The target is an ABM domain-containing protein from Symbiodiniaceae, and the sequence here may be just one domain of it. The binding site spans a helical stretch, neighbouring strands and a loop, and the binder is a 70-residue helical miniprotein.

Target sequence: MSAPVRVCASFNVRSTALPEFCEAAGNIVSHAGAEQQCRSFGIHRELGWLRQVSNEAQNLFMVVQEWESSTALEEHVRSPAAMEFDHQLKDGNMLASAPNLSLFGPDLSVADLRTLAAEARAGGDQDEISPVSDEAQSTLGYGGDQRGYMRATESRRPAAKERPARGSRSGPAWK

Starting binder: SAEIARLLFIMLGQFIPPGPYDGPESREAEERFFRQARAAAEVVRREDPSLEEDIRRLERAYEERKRRRR

At the start, the binder's first helix lays L7, L8, M11, L12 and F15 across a largely hydrophobic target surface that includes V7, F11, V77, L89, L101 and L103. The following loop and second helix run along target residues A96 to L101. All the structures and binding effects below come from computation, not measurement. Each mutant is compared with the template, meaning the best design so far.

The P24S variant shows no real change in predicted affinity. Position 24, in the binder's second helix, makes no lasting target contact as proline or serine. The pose moves and binder Y21 picks up target L95, to no evident benefit, so the starting design remains the template.

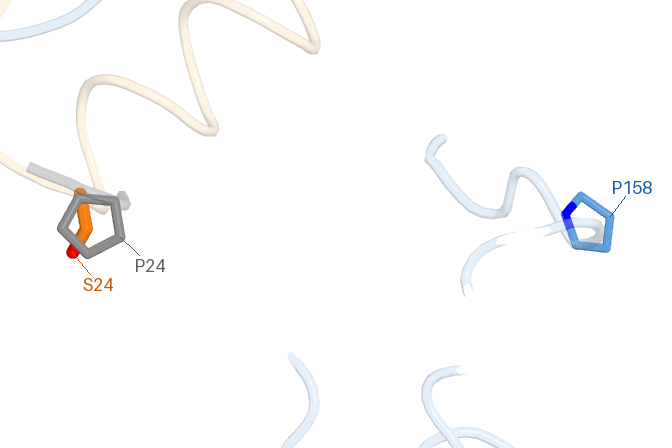
P24S near target P158, with the old side chain gray, the new one orange and target residues blue, as in all the close-ups. Throughout, dashed lines are the polar contacts of just the one model drawn; the text follows the consensus of the predictions, so the two can differ.

The L7Y + E25R form of the binder is predicted to grip the target far less tightly. Binder L7, in the first helix, normally nestles among target S70, L73, E74 and L103, while E25 in the second helix has no steady partner. The mutant cannot be placed reliably, so its contacts are unknown. Tyrosine may be too bulky for the leucine's spot, but the charge reversal could also contribute.

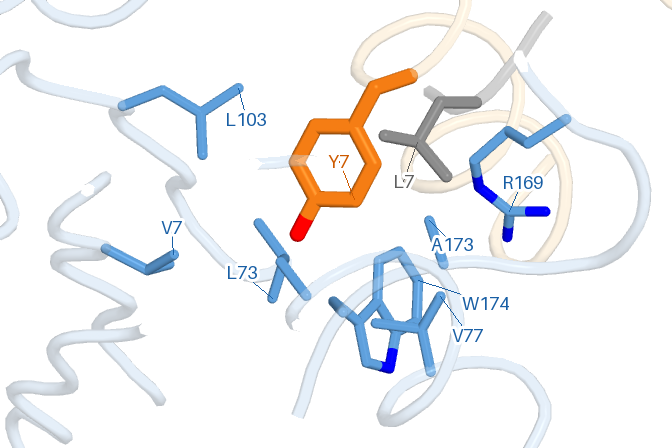
L7Y with target V7, L73, V77 and L103.

Following E25A, computed affinity holds about level with the template. Neither side chain engages the target consistently, so the acid looks dispensable. That points toward L7Y in the previous mutant, although alanine cannot tell us what arginine does here.

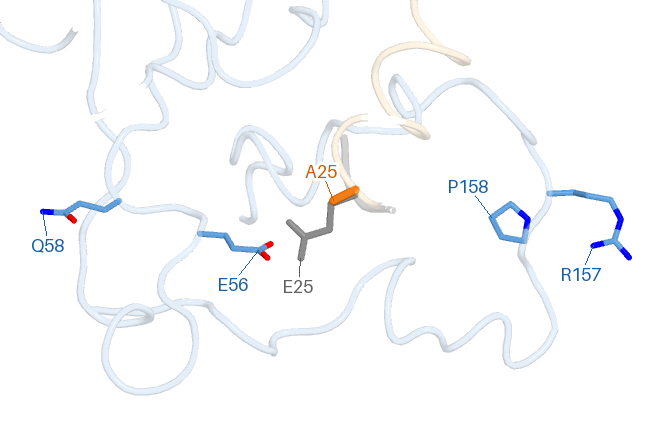
E25A with target E56, Q58, R157 and P158.

With Q36→K in place, predicted binding rises. Binder Q36, in the second helix, hydrogen bonds to the backbone of target L101. Lysine keeps that bond and adds bonds to N100 and S102 on the same strand. Its long, flexible chain ends in an ammonium group that can donate in several directions, which probably suits this cluster of acceptors. This mutant becomes the template.

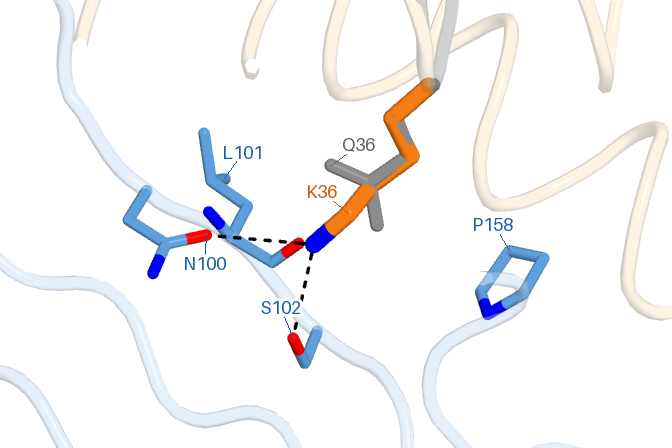
Q36→K with target N100, L101 and S102, the old binder overlaid on the new pose.

In the presence of Q14→I + Y21→I, modelled binding appears diminished. Binder Q14, late in the first helix, hydrogen bonds to the backbone of target V77. Isoleucine touches V77 and D86 and keeps the main-chain bond to K90, but its side chain cannot donate a hydrogen bond. In the binder's loop, Y21 rests against target A96 and S97, whereas I21 has no steady contact. Either loss could explain the drop.

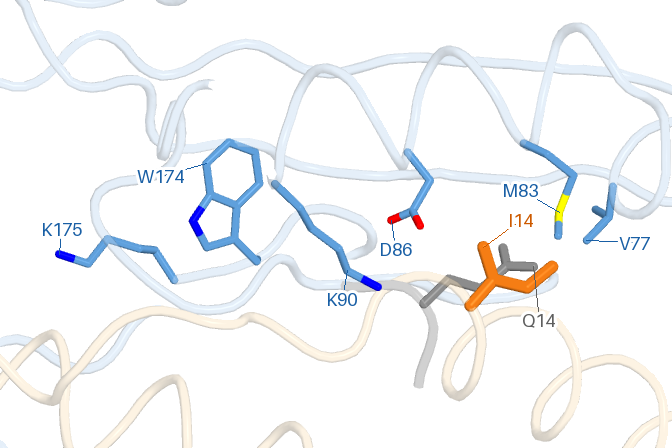
Q14→I with target V77, M83, D86 and K90.

Variant R32→K comes out essentially unchanged in predicted affinity. Binder R32, in the second helix, only grazes target N100, and lysine has no regular contact, so there seems little to lose. The template stays.

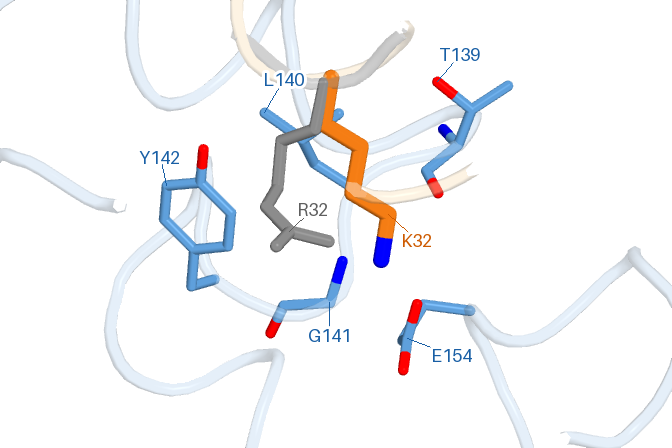
R32→K with target T139, L140, G141 and Y142, the old binder overlaid on the new pose.

The Q14→R + P18→D form is expected to hold the target more tightly. Arginine retains the bond to the target's V77 backbone and adds a salt bridge to D86. In the binder's loop, P18 merely brushes target N93, while D18 forms a salt bridge with K90. Binder I16 also gains a main-chain bond to K90. Each new charge meets an opposite one, a plausible reason for the gain, but the credit cannot be divided. Both mutations join the template.

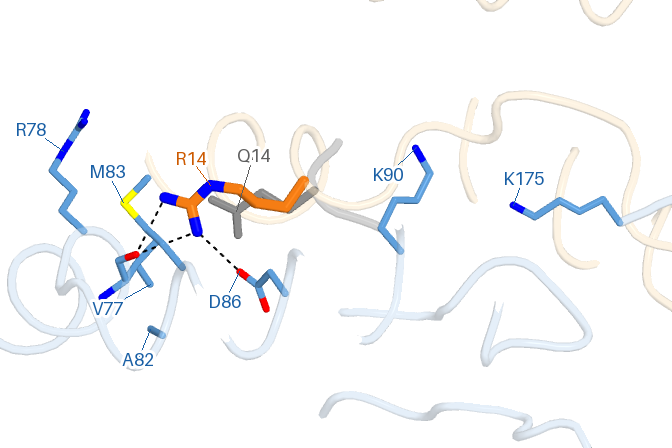
Q14→R with target V77, M83, D86 and K90.

Predicted affinity decreases following L12→F + D22→E. At binder position 12, in the first helix, phenylalanine contacts target L101 just as leucine does, but the pose shifts and neighbouring M11 loses target V7. In the binder's loop, D22 has a salt bridge to the target's own R14, which the longer glutamate fails to keep. Crowding by the ring, the lost bridge or both could be responsible.

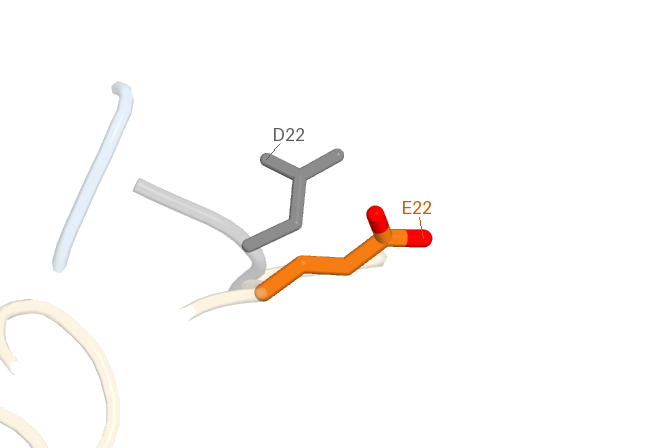
D22→E, with the old binder overlaid on the new pose and no target residue close enough to draw.

With I10→L + R32→T in place, computed binding stays about level. Leucine in the binder's first helix lies against target E74 and R78, which isoleucine only skims. Threonine loosens the contact that R32 makes with target N100 in this template, and binder M11 loses target L103. These small changes may cancel or simply matter little, and neither mutation is kept.

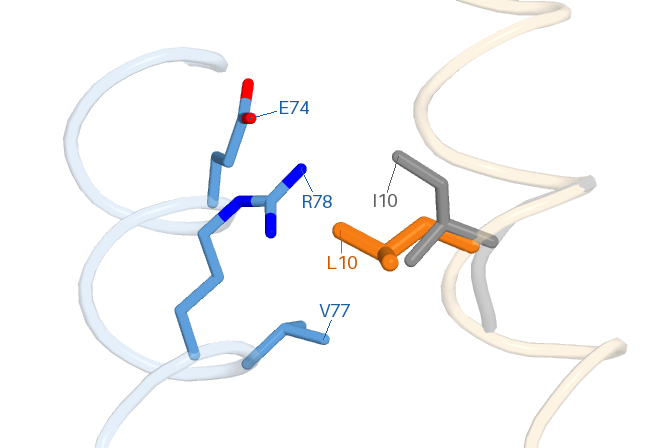
I10→L with target E74, V77 and R78.

In the presence of I16→W + K36→R, predicted binding appears greatly weakened. Binder I16, at the start of the loop, bonds through its backbone to target K90, while tryptophan scarcely reaches that residue. R36 still bonds to the target's L101 backbone and S102 but misses N100. The bulky indole may displace the loop, and the flat guanidinium may fit the strand less well than lysine's compact tip. Their effects are not separable here.

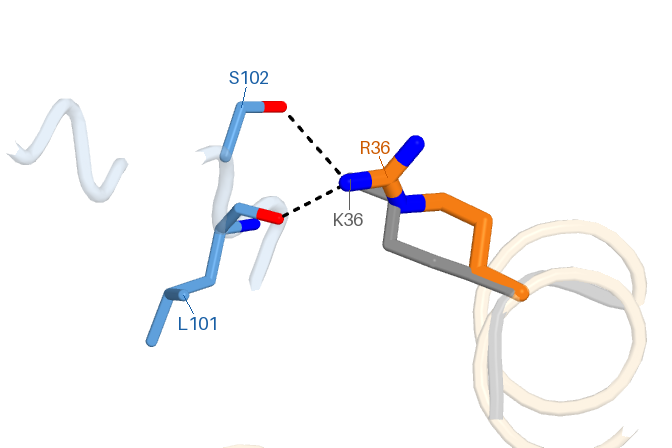
K36→R with target L101 and S102.

Variant F15→N brings a loss in predicted affinity. Binder F15, at the end of the first helix, sits among target F11, D86, L89, L95 and P99, and asparagine retains only P99. As a single mutation this is informative: a small polar amide apparently cannot fill a mostly greasy pocket that accommodates an aromatic ring.

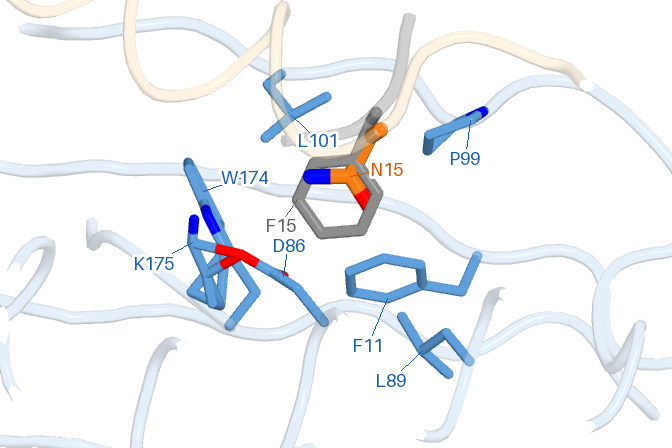
F15→N with target F11, D86, L89 and P99.

The D22→L form is modelled to grip about as tightly as the template, which stays. The binder gives up its salt bridge to target R14, leaving leucine in glancing contact with target A96, while binder P24 picks up target E56. The bridge therefore looks optional, making L12→F the likelier, though unproven, cause of the earlier L12→F + D22→E loss.

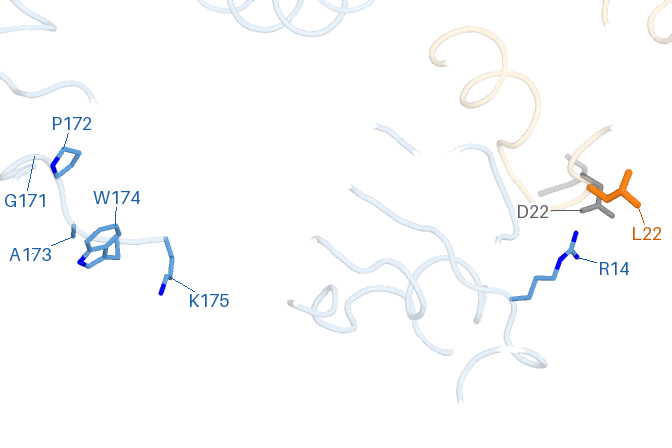
D22→L with target R14, P172, A173 and W174.

Computed affinity increases following S26→A + R65→Y. Binder S26, in the second helix, is only lightly in touch with target A96 and S97, whereas alanine settles against S97. A methyl group could suit this close approach, and alanine also favors helix formation. Position 65, in the third helix, has no steady target contact before or after, so contacts cannot explain any part it plays. Neither mutation is tested alone, and both enter the template.

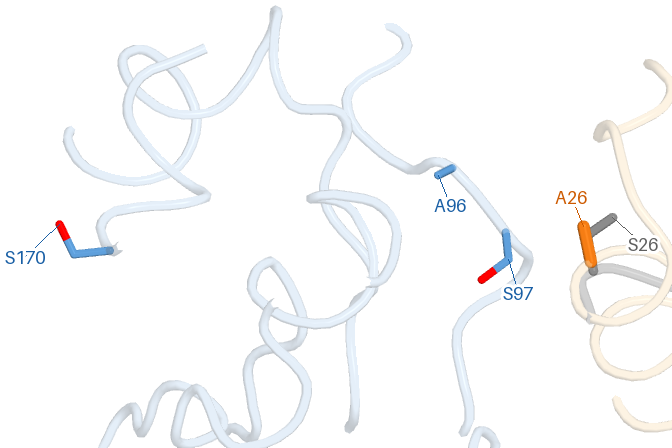
S26→A with target A96 and S97.

With R14→H + P17→I in place, predicted binding falls sharply. Histidine at binder position 14 still touches target D86 but loses the salt bridge and the bond to the V77 backbone, as might be expected of a shorter, mostly neutral side chain. Binder P17 has only faint contact with target K90 and A98, and isoleucine has nothing steady. The bridge from binder D18 to target K90 also disappears, perhaps because the proline helps shape that loop.

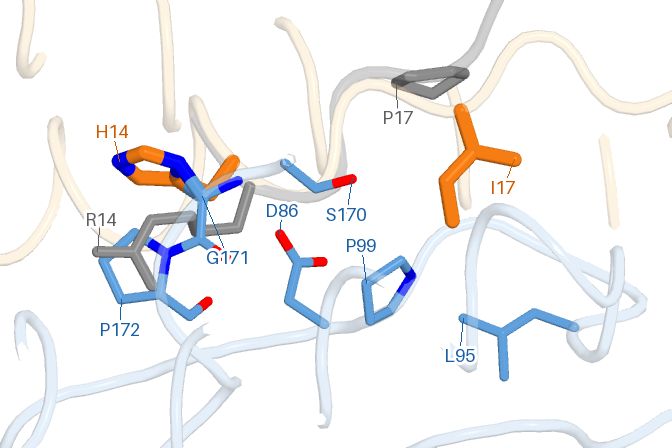
R14→H + P17→I with target D86, L95 and P99, the old binder overlaid on the new pose.

In the presence of R14→W + A29→Y, modelled binding appears much reduced. Tryptophan lies against target V77, M83 and D86 but makes neither of arginine's polar interactions. In the binder's second helix, tyrosine presses against target S97 and A98, which A29 hardly reaches. Meanwhile, binder L12 loses target L101 and binder F33 loses P99. The added bulk seems to disturb the existing fit, though either ring could be to blame.

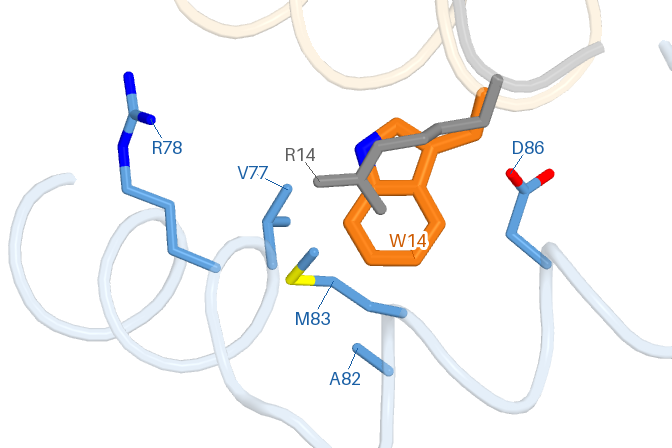
R14→W with target V77, M83 and D86.

Variant A26→I suffers a large loss in predicted affinity. The binder's alanine sits against target S97, but isoleucine only grazes A96, the pose shifts, and binder F33 again loses target P99. Contacts gained elsewhere, including binder D22's bridge to target R14, do not compensate. With serine tolerated and alanine in the template, the likely explanation is too little room for a bulky, branched side chain.

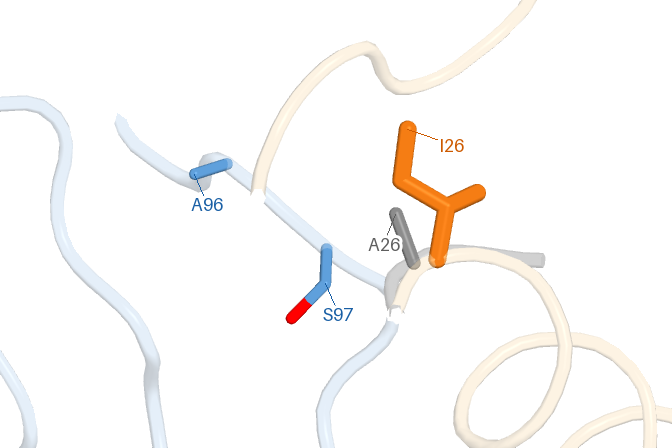
A26→I with target A96 and S97.

The R14→K form is predicted to hold the target less tightly. Lysine keeps the salt bridge to target D86 but lacks the hydrogen bond to the V77 backbone. Binder F15 also slips from target D86 and L89, and F33 from P99. Positive charge alone therefore seems insufficient: arginine's broad guanidinium can apparently serve the acid and the backbone together.

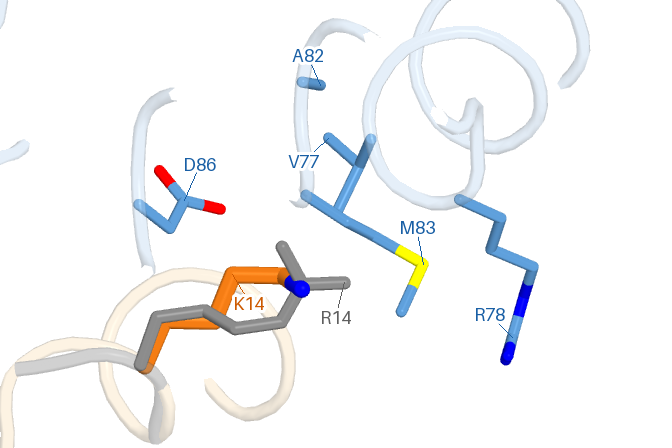
R14→K with target V77, M83 and D86.

Following R32→E + K36→Y, expected affinity decreases steeply. Binder E32 gains a hydrogen bond to target N100, but Y36 abandons lysine's bonds to N100, L101 and S102 and leans on target Y149 instead. Binder I4, M11 and F33 lose hydrophobic contacts too. Since position 32 tolerates lysine and threonine, losing K36 is the more probable cause, although the new negative charge is never tested alone.

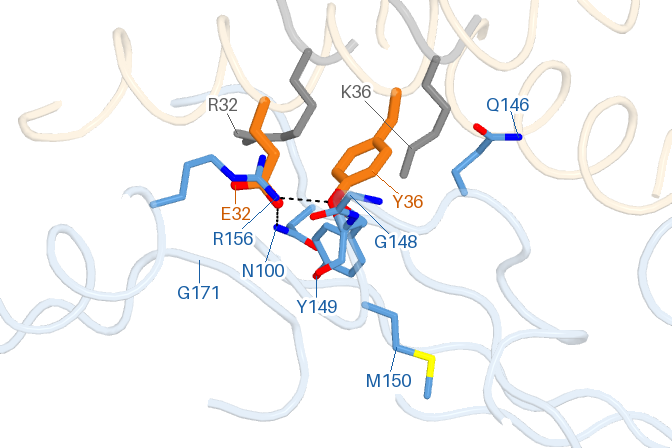
R32→E + K36→Y with target N100, Q146, Y149 and M150.

The best design overall carries Q14→R + P18→D + S26→A + Q36→K + R65→Y. It is predicted to bind far better than the starting design, with a confidently modelled interface.

Final binder: SAEIARLLFIMLGRFIPDGPYDGPEAREAEERFFRKARAAAEVVRREDPSLEEDIRRLERAYEEYKRRRR

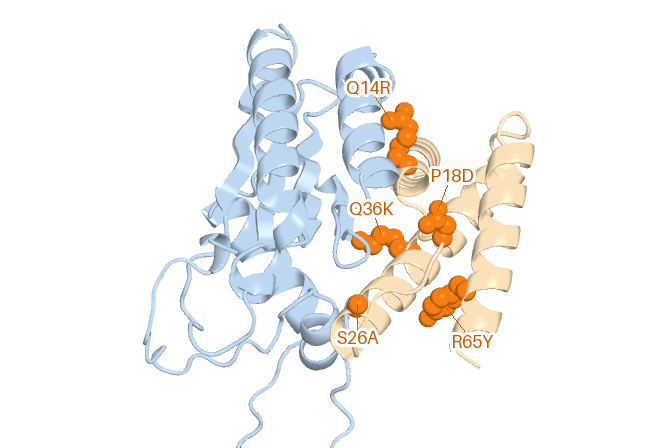
The whole final complex, with the target pale blue, the binder pale orange and side chains that differ from the start as orange spheres.

For this target, the predictions favor a hydrophobic helix face flanked by well-placed polar groups. Binder L7, M11 and L12 cover the surface from target S70 and V77 across to L101 and L103, and F15 fills the pocket by F11, L89 and P99. Keep a large nonpolar side chain at 15, and be wary of aromatics at 7 and 12, which appear only in paired mutants with weaker predicted binding.

Among the polar positions, the models favor arginine at binder 14, reaching both target D86 and the V77 backbone, and lysine at 36, bonding along N100 to S102. Aspartate at 18 complements target K90, though its own contribution is not isolated. Along the target's A96 to P99 loop, they favor a small residue at binder 26, with Y21 and F33 left in contact.

Binder positions 10, 22, 24, 25 and 32 tolerate at least some substitutions. What to avoid, on these predictions, is bulk at 26, a small polar residue at 15, and swaps at 14 or 36 that sacrifice hydrogen bonds, even when they preserve the charge.